Edits to an antibody Fv modelled against a PepSY domain-containing protein

The starting design is an antibody Fv modelled with its VH loops against a helix and neighbouring strands of a PepSY domain-containing protein from Rhodobacterales. All structures and effects reported here come from computation, not measurement.

Target sequence: MKPLIPVLVLALGPVGPALAQDAARPLSAIIADLEAQGYRIADIDVDRASIDVDATAPDGRRVDLRVDSGSGAILAETRDD

Starting design: VH: EVKLHQSGAELVNPGASVKISCKAPGYNINFFYMEWVKQRPGHGLEWIGEIFHLIGKTNYNEKFKDKATFTADTSSNTAYMQLSSLTSDDSAVYYCAKDDIRYWGQGTTVTVSS VL: DIELTQSPSSMYASLGERVTITCKASQDIFNNLNWFQQKPGKSPKTLIYHADKLEDGVPSRFSGSGSGQDYSLIISSLEFEDMGIYYCLQSFKLPFTFGGGTKLELK

Structure prediction before any mutation:
Amino acid sequence: MKPLIPVLVLALGPVGPALAQDAARPLSAIIADLEAQGYRIADIDVDRASIDVDATAPDGRRVDLRVDSGSGAILAETRDD
Amino acid sequence: EVKLHQSGAELVNPGASVKISCKAPGYNINFFYMEWVKQRPGHGLEWIGEIFHLIGKTNYNEKFKDKATFTADTSSNTAYMQLSSLTSDDSAVYYCAKDDIRYWGQGTTVTVSS
Amino acid sequence: DIELTQSPSSMYASLGERVTITCKASQDIFNNLNWFQQKPGKSPKTLIYHADKLEDGVPSRFSGSGSGQDYSLIISSLEFEDMGIYYCLQSFKLPFTFGGGTKLELK
């Protein structure tokens, strides 16, 4: 009798598509998402790798956000005062 | 120094519309809320609403949602407020403002003839 | 809507006097409050923003204080040019709302 074949080793091509690759998101979509999270945008300064955003946080505090220009992830939040 | 520049005074007939312009030299109209404010003697200052052109967002004070319409034009870097179906109650000074109403335009007087 | 109650609605004060104008919000506004001065025939001029920050070019005799619901504009030594109407504004929640104004007259 043949031994077990390593067939159960994991027929594991990527289960999902590689479409989860971060395409650079439009600035409008990134800013709309921040507003949807409850930030009120006061000013935007676009740099090469980041977007600097002055905002009012959902709790009413004035904050400065550093936002990734590709993904829109908030990289840092610091108090404006 | 932030300077907002508004279009000139308007004398208009009842039932007509008027369109007020506002420019913010040195600032990109897509990157901030433009605020609009009404001032009439006996009624103080009233927030009309705002536009954030980059994301296509407008917020209207419920009192003015059937009166005012906000637009902006990126190519001319200009924000607009249109007032429709004018009546004597619309005779007022109208301001644009920036940065949560920290910087004010010079005002535009609208007079609706009787 | 957040109501702002300004007090007093009008007042007389002498040159050199310390003047205090108050603005009470109907709920916490987290220092999202501006103070303006308006002279006849002119647009409003911002004196104080974010409750206590002095706008560039505004004389240092003006100051703002307060937190939560209770805010004050202070003129440490009144000058003739300070005559006019003073307004507060909250920018914490839509609709943005203004105080009713304080008319300051010299005597």

Numbering is sequential along each chain, and residues without a VH or VL label belong to the target. VH Phe31, Phe52, Leu54 and Ile55 cover a hydrophobic patch around Leu27, Ile31 and Ile44. VH Glu35, Glu50 and Asp100 form salt bridges with Arg40, while VH Tyr33 and Lys57 engage the target's Glu35. VL lies against Gly60, Arg62 and Asp81. Each mutant is compared with the parent sequence, the best design up to that point.

Relative to the starting design, VH E35D + VL F92Y makes the predicted interaction much weaker. VH Glu35 forms a salt bridge with Arg40, which the shorter aspartate hardly reaches. VL Tyr92 rests on Gly60 as the phenylalanine does, so the lost bridge is the likelier cause.

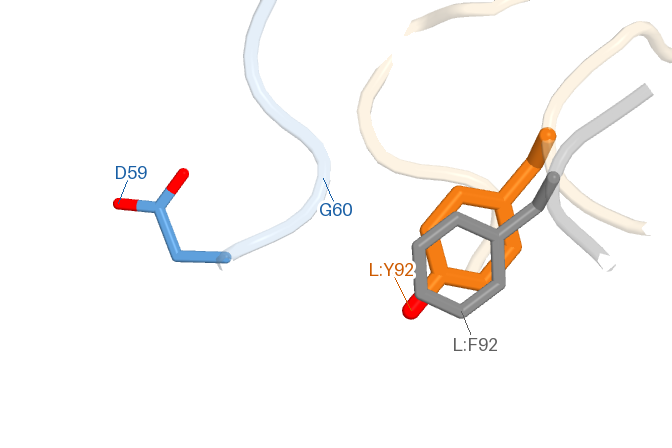
VL F92Y near target Asp59 and Gly60, with the old side chain gray, the new one orange and target residues blue. Here and below, any dashes link polar atoms that lie close in one sampled model; the text counts only contacts that most of the models share.

With VL N32G + F96M, the binder is predicted to fall far short of the parent sequence. VL Asn32 hydrogen-bonds to the Gly60 backbone, which requires a side chain that glycine lacks, and VL Phe96 lies against Arg40. The mutant cannot be placed reliably, and either edit could be responsible.

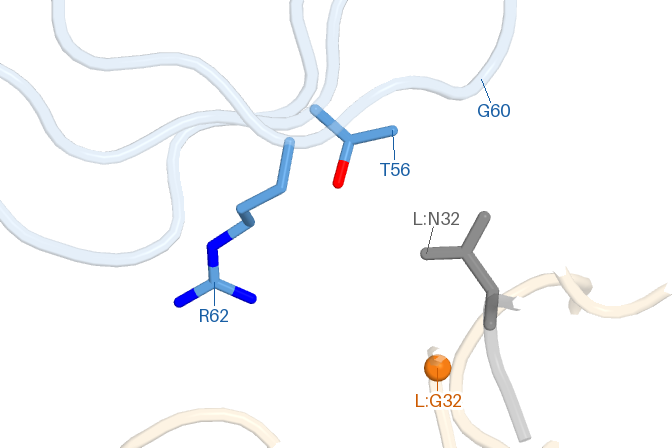
VL N32G near target Thr56, Gly60 and Arg62.

VH H53S + D100L makes essentially no difference to predicted complex formation. VH position 53 has no consistent contact with either side chain. VH Leu100 trades the aspartate's salt bridges with Arg40 and Arg62 for packing against Arg40, and VL His50 loses its hydrogen bond to Arg62. These polar contacts appear dispensable.

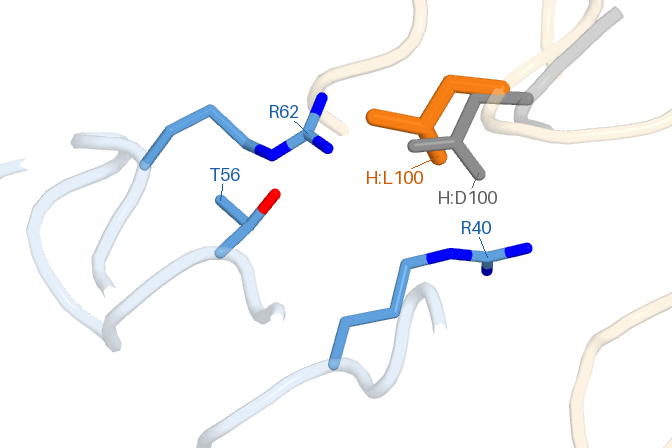
VH D100L near target Arg40, Thr56 and Arg62.

VH I29V + D100G strengthens the modelled interaction. VH position 29 stays clear of the target, while VH Gly100 gives up both salt bridges and VL His50 again loses its hydrogen bond. The contacts do not explain the gain, although glycine may let CDR-H3 settle in a way that aspartate and leucine do not. Both edits enter the parent sequence.

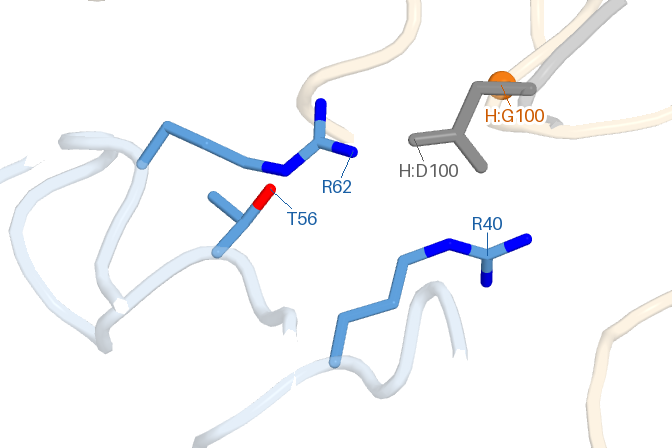
VH D100G near target Arg40, Thr56 and Arg62.

The VH F32Y + Y33D mutant is predicted to underperform the parent sequence by a wide margin. In the parent, VH Phe32 only grazes Ala42, whereas VH Tyr33 hydrogen-bonds to target Glu35 and packs against it and Arg40. No dependable binding mode emerges. An aspartate facing that glutamate may be repelled, though the edits are not separated.

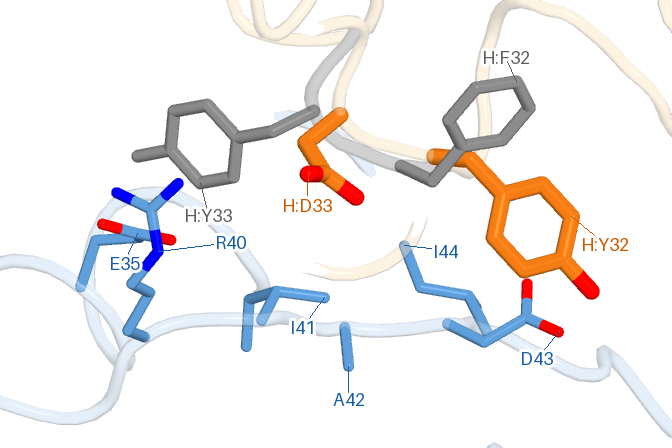
VH Y33D + F32Y laid onto the parent's pose, near target Glu35, Arg40, Ile41, Ala42, Asp43 and Ile44.

For VH Y33S + VL F30Y, the computed result is a loss. VH Ser33 gives up the tyrosine's contacts with target Glu35 and Arg40, while VL Tyr30 preserves the packing on Gly60. Backbone hydrogen bonds form from VH Ser33 to Ala42 and VH Phe31 to Ile44. They apparently fail to compensate, as the salt bridges from VH Glu35 to Arg40 and VH Asp99 to Arg62 also disappear.

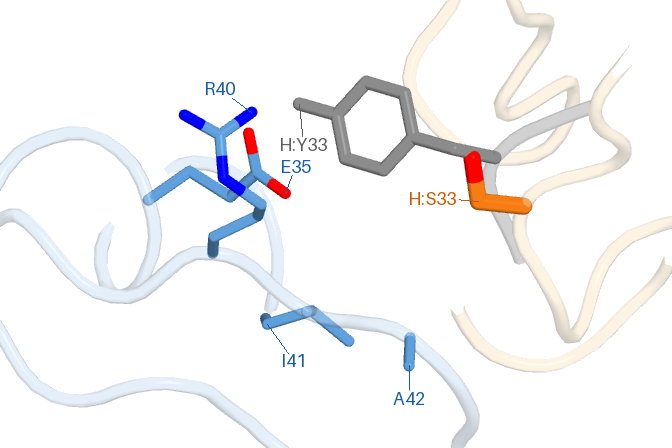
VH Y33S near target Glu35, Arg40, Ile41 and Ala42.

VH Y33F + VL F30I greatly weakens the predicted interaction, and the model finds no convincing placement. Phenylalanine keeps the ring at VH position 33 but lacks the hydroxyl that bonds to target Glu35. That suggests a need for a hydrogen-bond donor, although replacing the VL ring on Gly60 with isoleucine may also contribute.

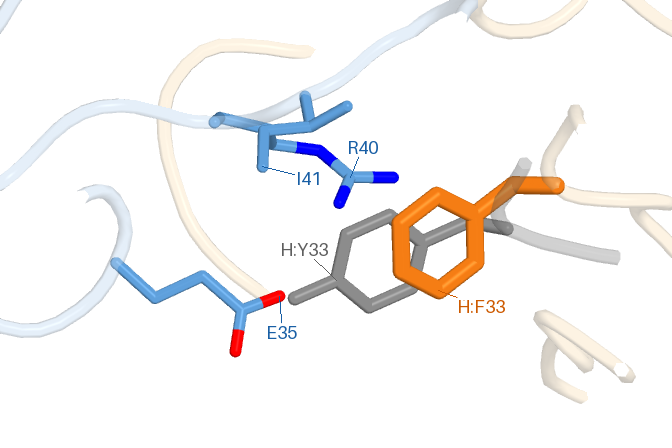
VH Y33F near target Glu35, Arg40 and Ile41.

With VH F52Q + VL K53Y + VL L94F, the binder fares far worse in the prediction. In the parent sequence, VH Phe52 lies against Ile31, Glu35, Ile41 and Ile44, VL Lys53 hydrogen-bonds to the Asp81 backbone, and VL Leu94 brushes Arg40. The mutant's position is unresolved. A polar glutamine among the isoleucines is one plausible cause.

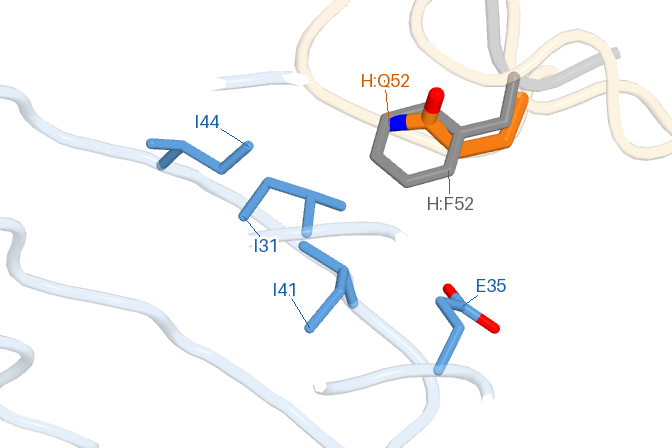
VH F52Q near target Ile31, Glu35, Ile41 and Ile44.

VH Y33L + L54S brings a large loss in modelled complex formation. Leucine at VH position 33 cannot hydrogen-bond to target Glu35, and serine at VH position 54 removes most of the side chain covering Leu27, Ser28 and Ile31. Either could explain why no reliable pose is obtained.

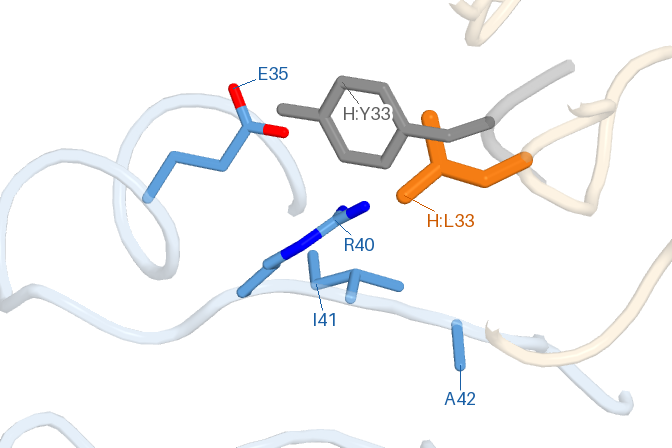
VH Y33L near target Glu35, Arg40, Ile41 and Ala42.

Relative to the parent sequence, VH F31Y + E50A is expected to bind much more weakly. VH Tyr31 retains the phenylalanine's packing on Leu27, Ile44 and Val46 and adds a backbone hydrogen bond to Ile44. VH Ala50, however, cannot replace the glutamate's salt bridge with Arg40, which probably accounts for the decline.

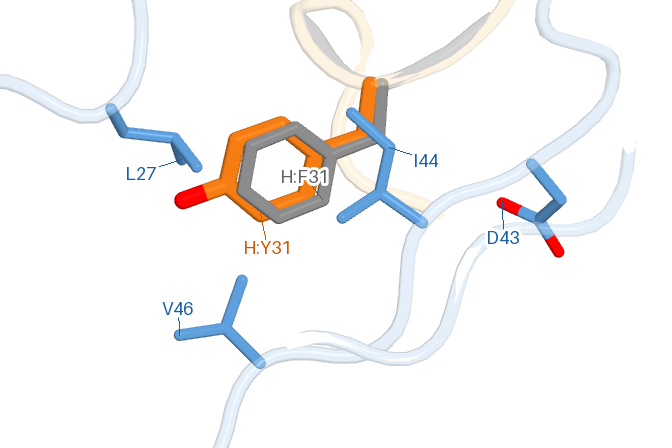
VH F31Y near target Leu27, Asp43, Ile44 and Val46.

The VH F31I + I55M mutant is predicted to trail the parent sequence by a long way. VH Ile31 reaches Ile44 but no longer Leu27 or Val46. VH Met55 keeps target Ile31 and Glu35 but loses Ser28 and Ala32, and VH Phe52 parts from Ile44. Both replacements are hydrophobic, so shape seems to matter as well as chemistry on this patch.

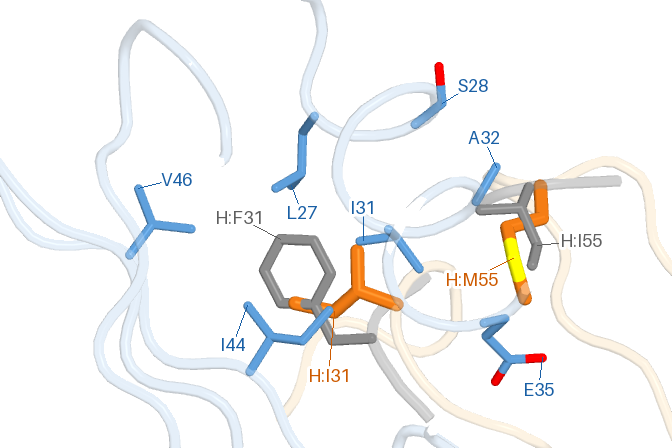
VH I55M + F31I near target Leu27, Ser28, Ile31, Ala32, Glu35, Ile44 and Val46.

For VH Y33K + VL F30H, the computed result is a gain. VH Lys33 replaces the tyrosine's hydrogen bond to target Glu35 with a salt bridge, packs on Ile41 and hydrogen-bonds to its backbone. Backbone bonds form from VH Lys33 to Ala42 and VH Phe31 to Ile44, as in the serine mutant, but here the glutamate keeps its partner. This probably outweighs the lysine's proximity to the like-charged Arg40. VL His30 still rests on Gly60, and both edits are retained.

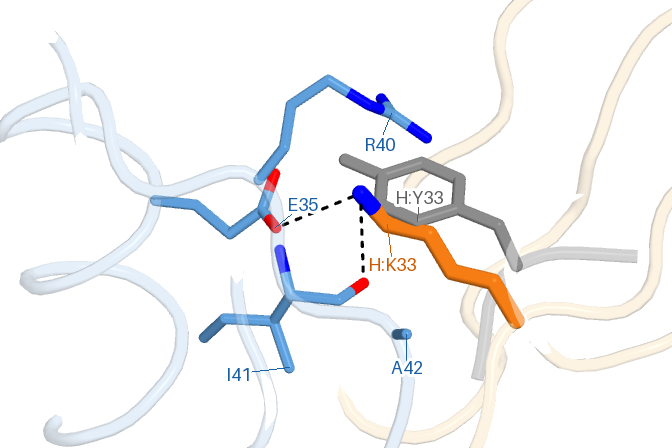
VH Y33K near target Glu35, Arg40, Ile41 and Ala42.

VH F52S + D99E makes the predicted interaction much weaker. VH Ser52 loses the ring's contacts with Ile31 and Ile41, and VH Lys33 loses its Ile41 packing and Ala42 bond. VH Asp99 sits near the like-charged Asp43 and Asp54, and glutamate remains near Asp43. Removing the ring is the likelier cause.

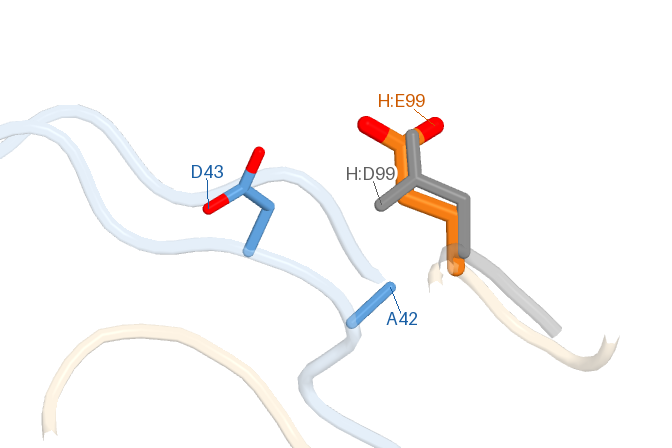
VH D99E near target Ala42 and Asp43.

With VH D99S + VL F92L + VL L94I, the binder is predicted to outperform the parent sequence. VH Ser99 removes the negative charge beside Asp43 and Asp54 and hydrogen-bonds to Asp43. VL Leu92 still packs on Gly60, VL position 94 remains marginal to Arg40, and VL Asn32 gains a hydrogen bond to Thr56. Relief of repulsion is a reasonable explanation, though no edit is isolated. All three are carried forward.

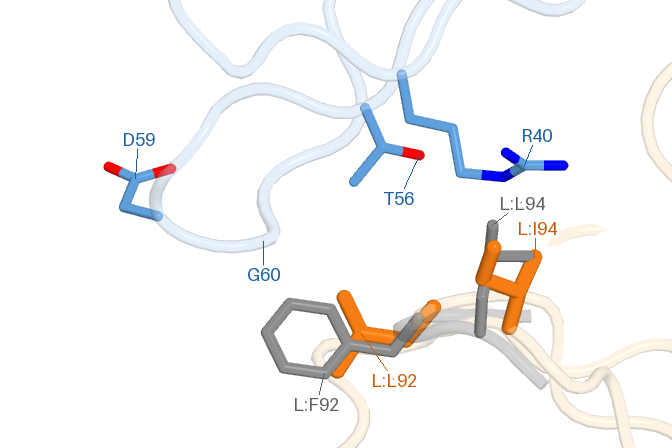
VL F92L + L94I near target Arg40, Thr56, Asp59 and Gly60.

VH L54Y + VL N32I produces a large loss in predicted complex formation. VH Tyr54 keeps the leucine's contacts and reaches Ile44, but VH Phe31 loses Leu27, perhaps through crowding. VL Ile32 still packs on Arg62 but cannot make the asparagine's hydrogen bonds to Thr56 and Gly60. The bond from VH Ser99 to Asp43 and the VL Leu92 packing on Gly60 also disappear.

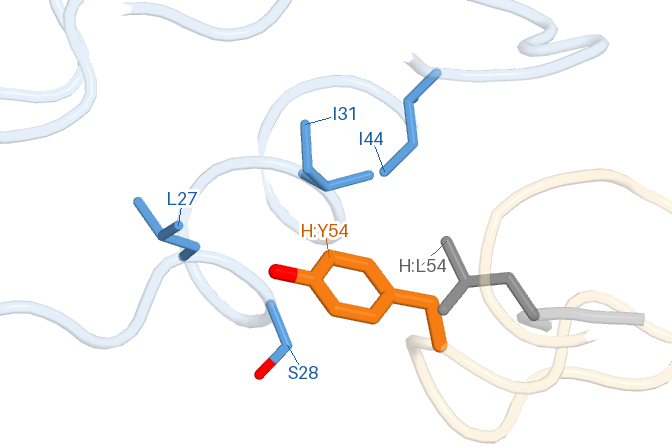
VH L54Y near target Leu27, Ser28, Ile31 and Ile44.

The best design overall carries VH I29V + Y33K + D99S + D100G and VL F30H + F92L + L94I. It is predicted to bind far better than the starting design, with a confidently modelled interface.

Final design: VH: EVKLHQSGAELVNPGASVKISCKAPGYNVNFFKMEWVKQRPGHGLEWIGEIFHLIGKTNYNEKFKDKATFTADTSSNTAYMQLSSLTSDDSAVYYCAKSGIRYWGQGTTVTVSS VL: DIELTQSPSSMYASLGERVTITCKASQDIHNNLNWFQQKPGKSPKTLIYHADKLEDGVPSRFSGSGSGQDYSLIISSLEFEDMGIYYCLQSLKIPFTFGGGTKLELK

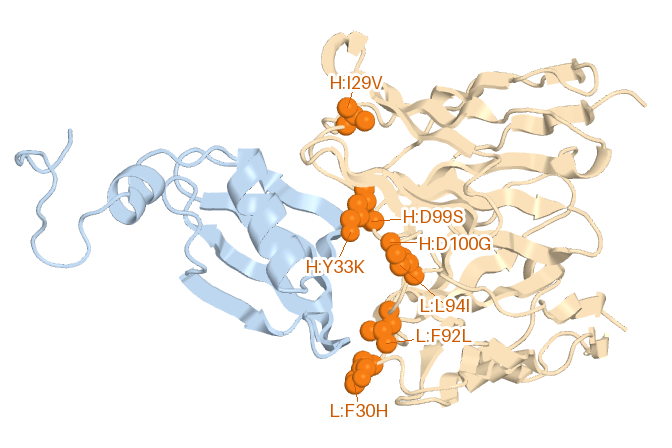
The final complex, with the target pale blue, the binder pale orange and side chains that differ from the start as orange spheres.

Although all edits were assessed in combination, the predictions favor a consistent arrangement. The patch formed by Leu27, Ile31, Ile41, Ile44 and Val46 and its helical rim suit closely fitting nonpolar side chains: phenylalanines at VH positions 31 and 52, VH Leu54 and VH Ile55. Arg40 is best served by glutamates at VH positions 35 and 50, with VL Phe96 alongside. Target Glu35 favors a long, positive donor at VH position 33, supported by VH Lys57, while CDR-H1 bonds to the backbone at Ala42 and Ile44. Asp43 suits VH Lys98 and a neutral donor at VH position 99, with glycine favored at position 100. Thr56 and Gly60 suit the amide of VL Asn32, and nearby VL positions 30 and 92 tolerate some variation.

The predictions argue against shortening or removing the glutamates at Arg40, placing polar or differently shaped residues on the hydrophobic patch, putting acidic or purely nonpolar residues at VH position 33, and leaving a negative charge beside Asp43.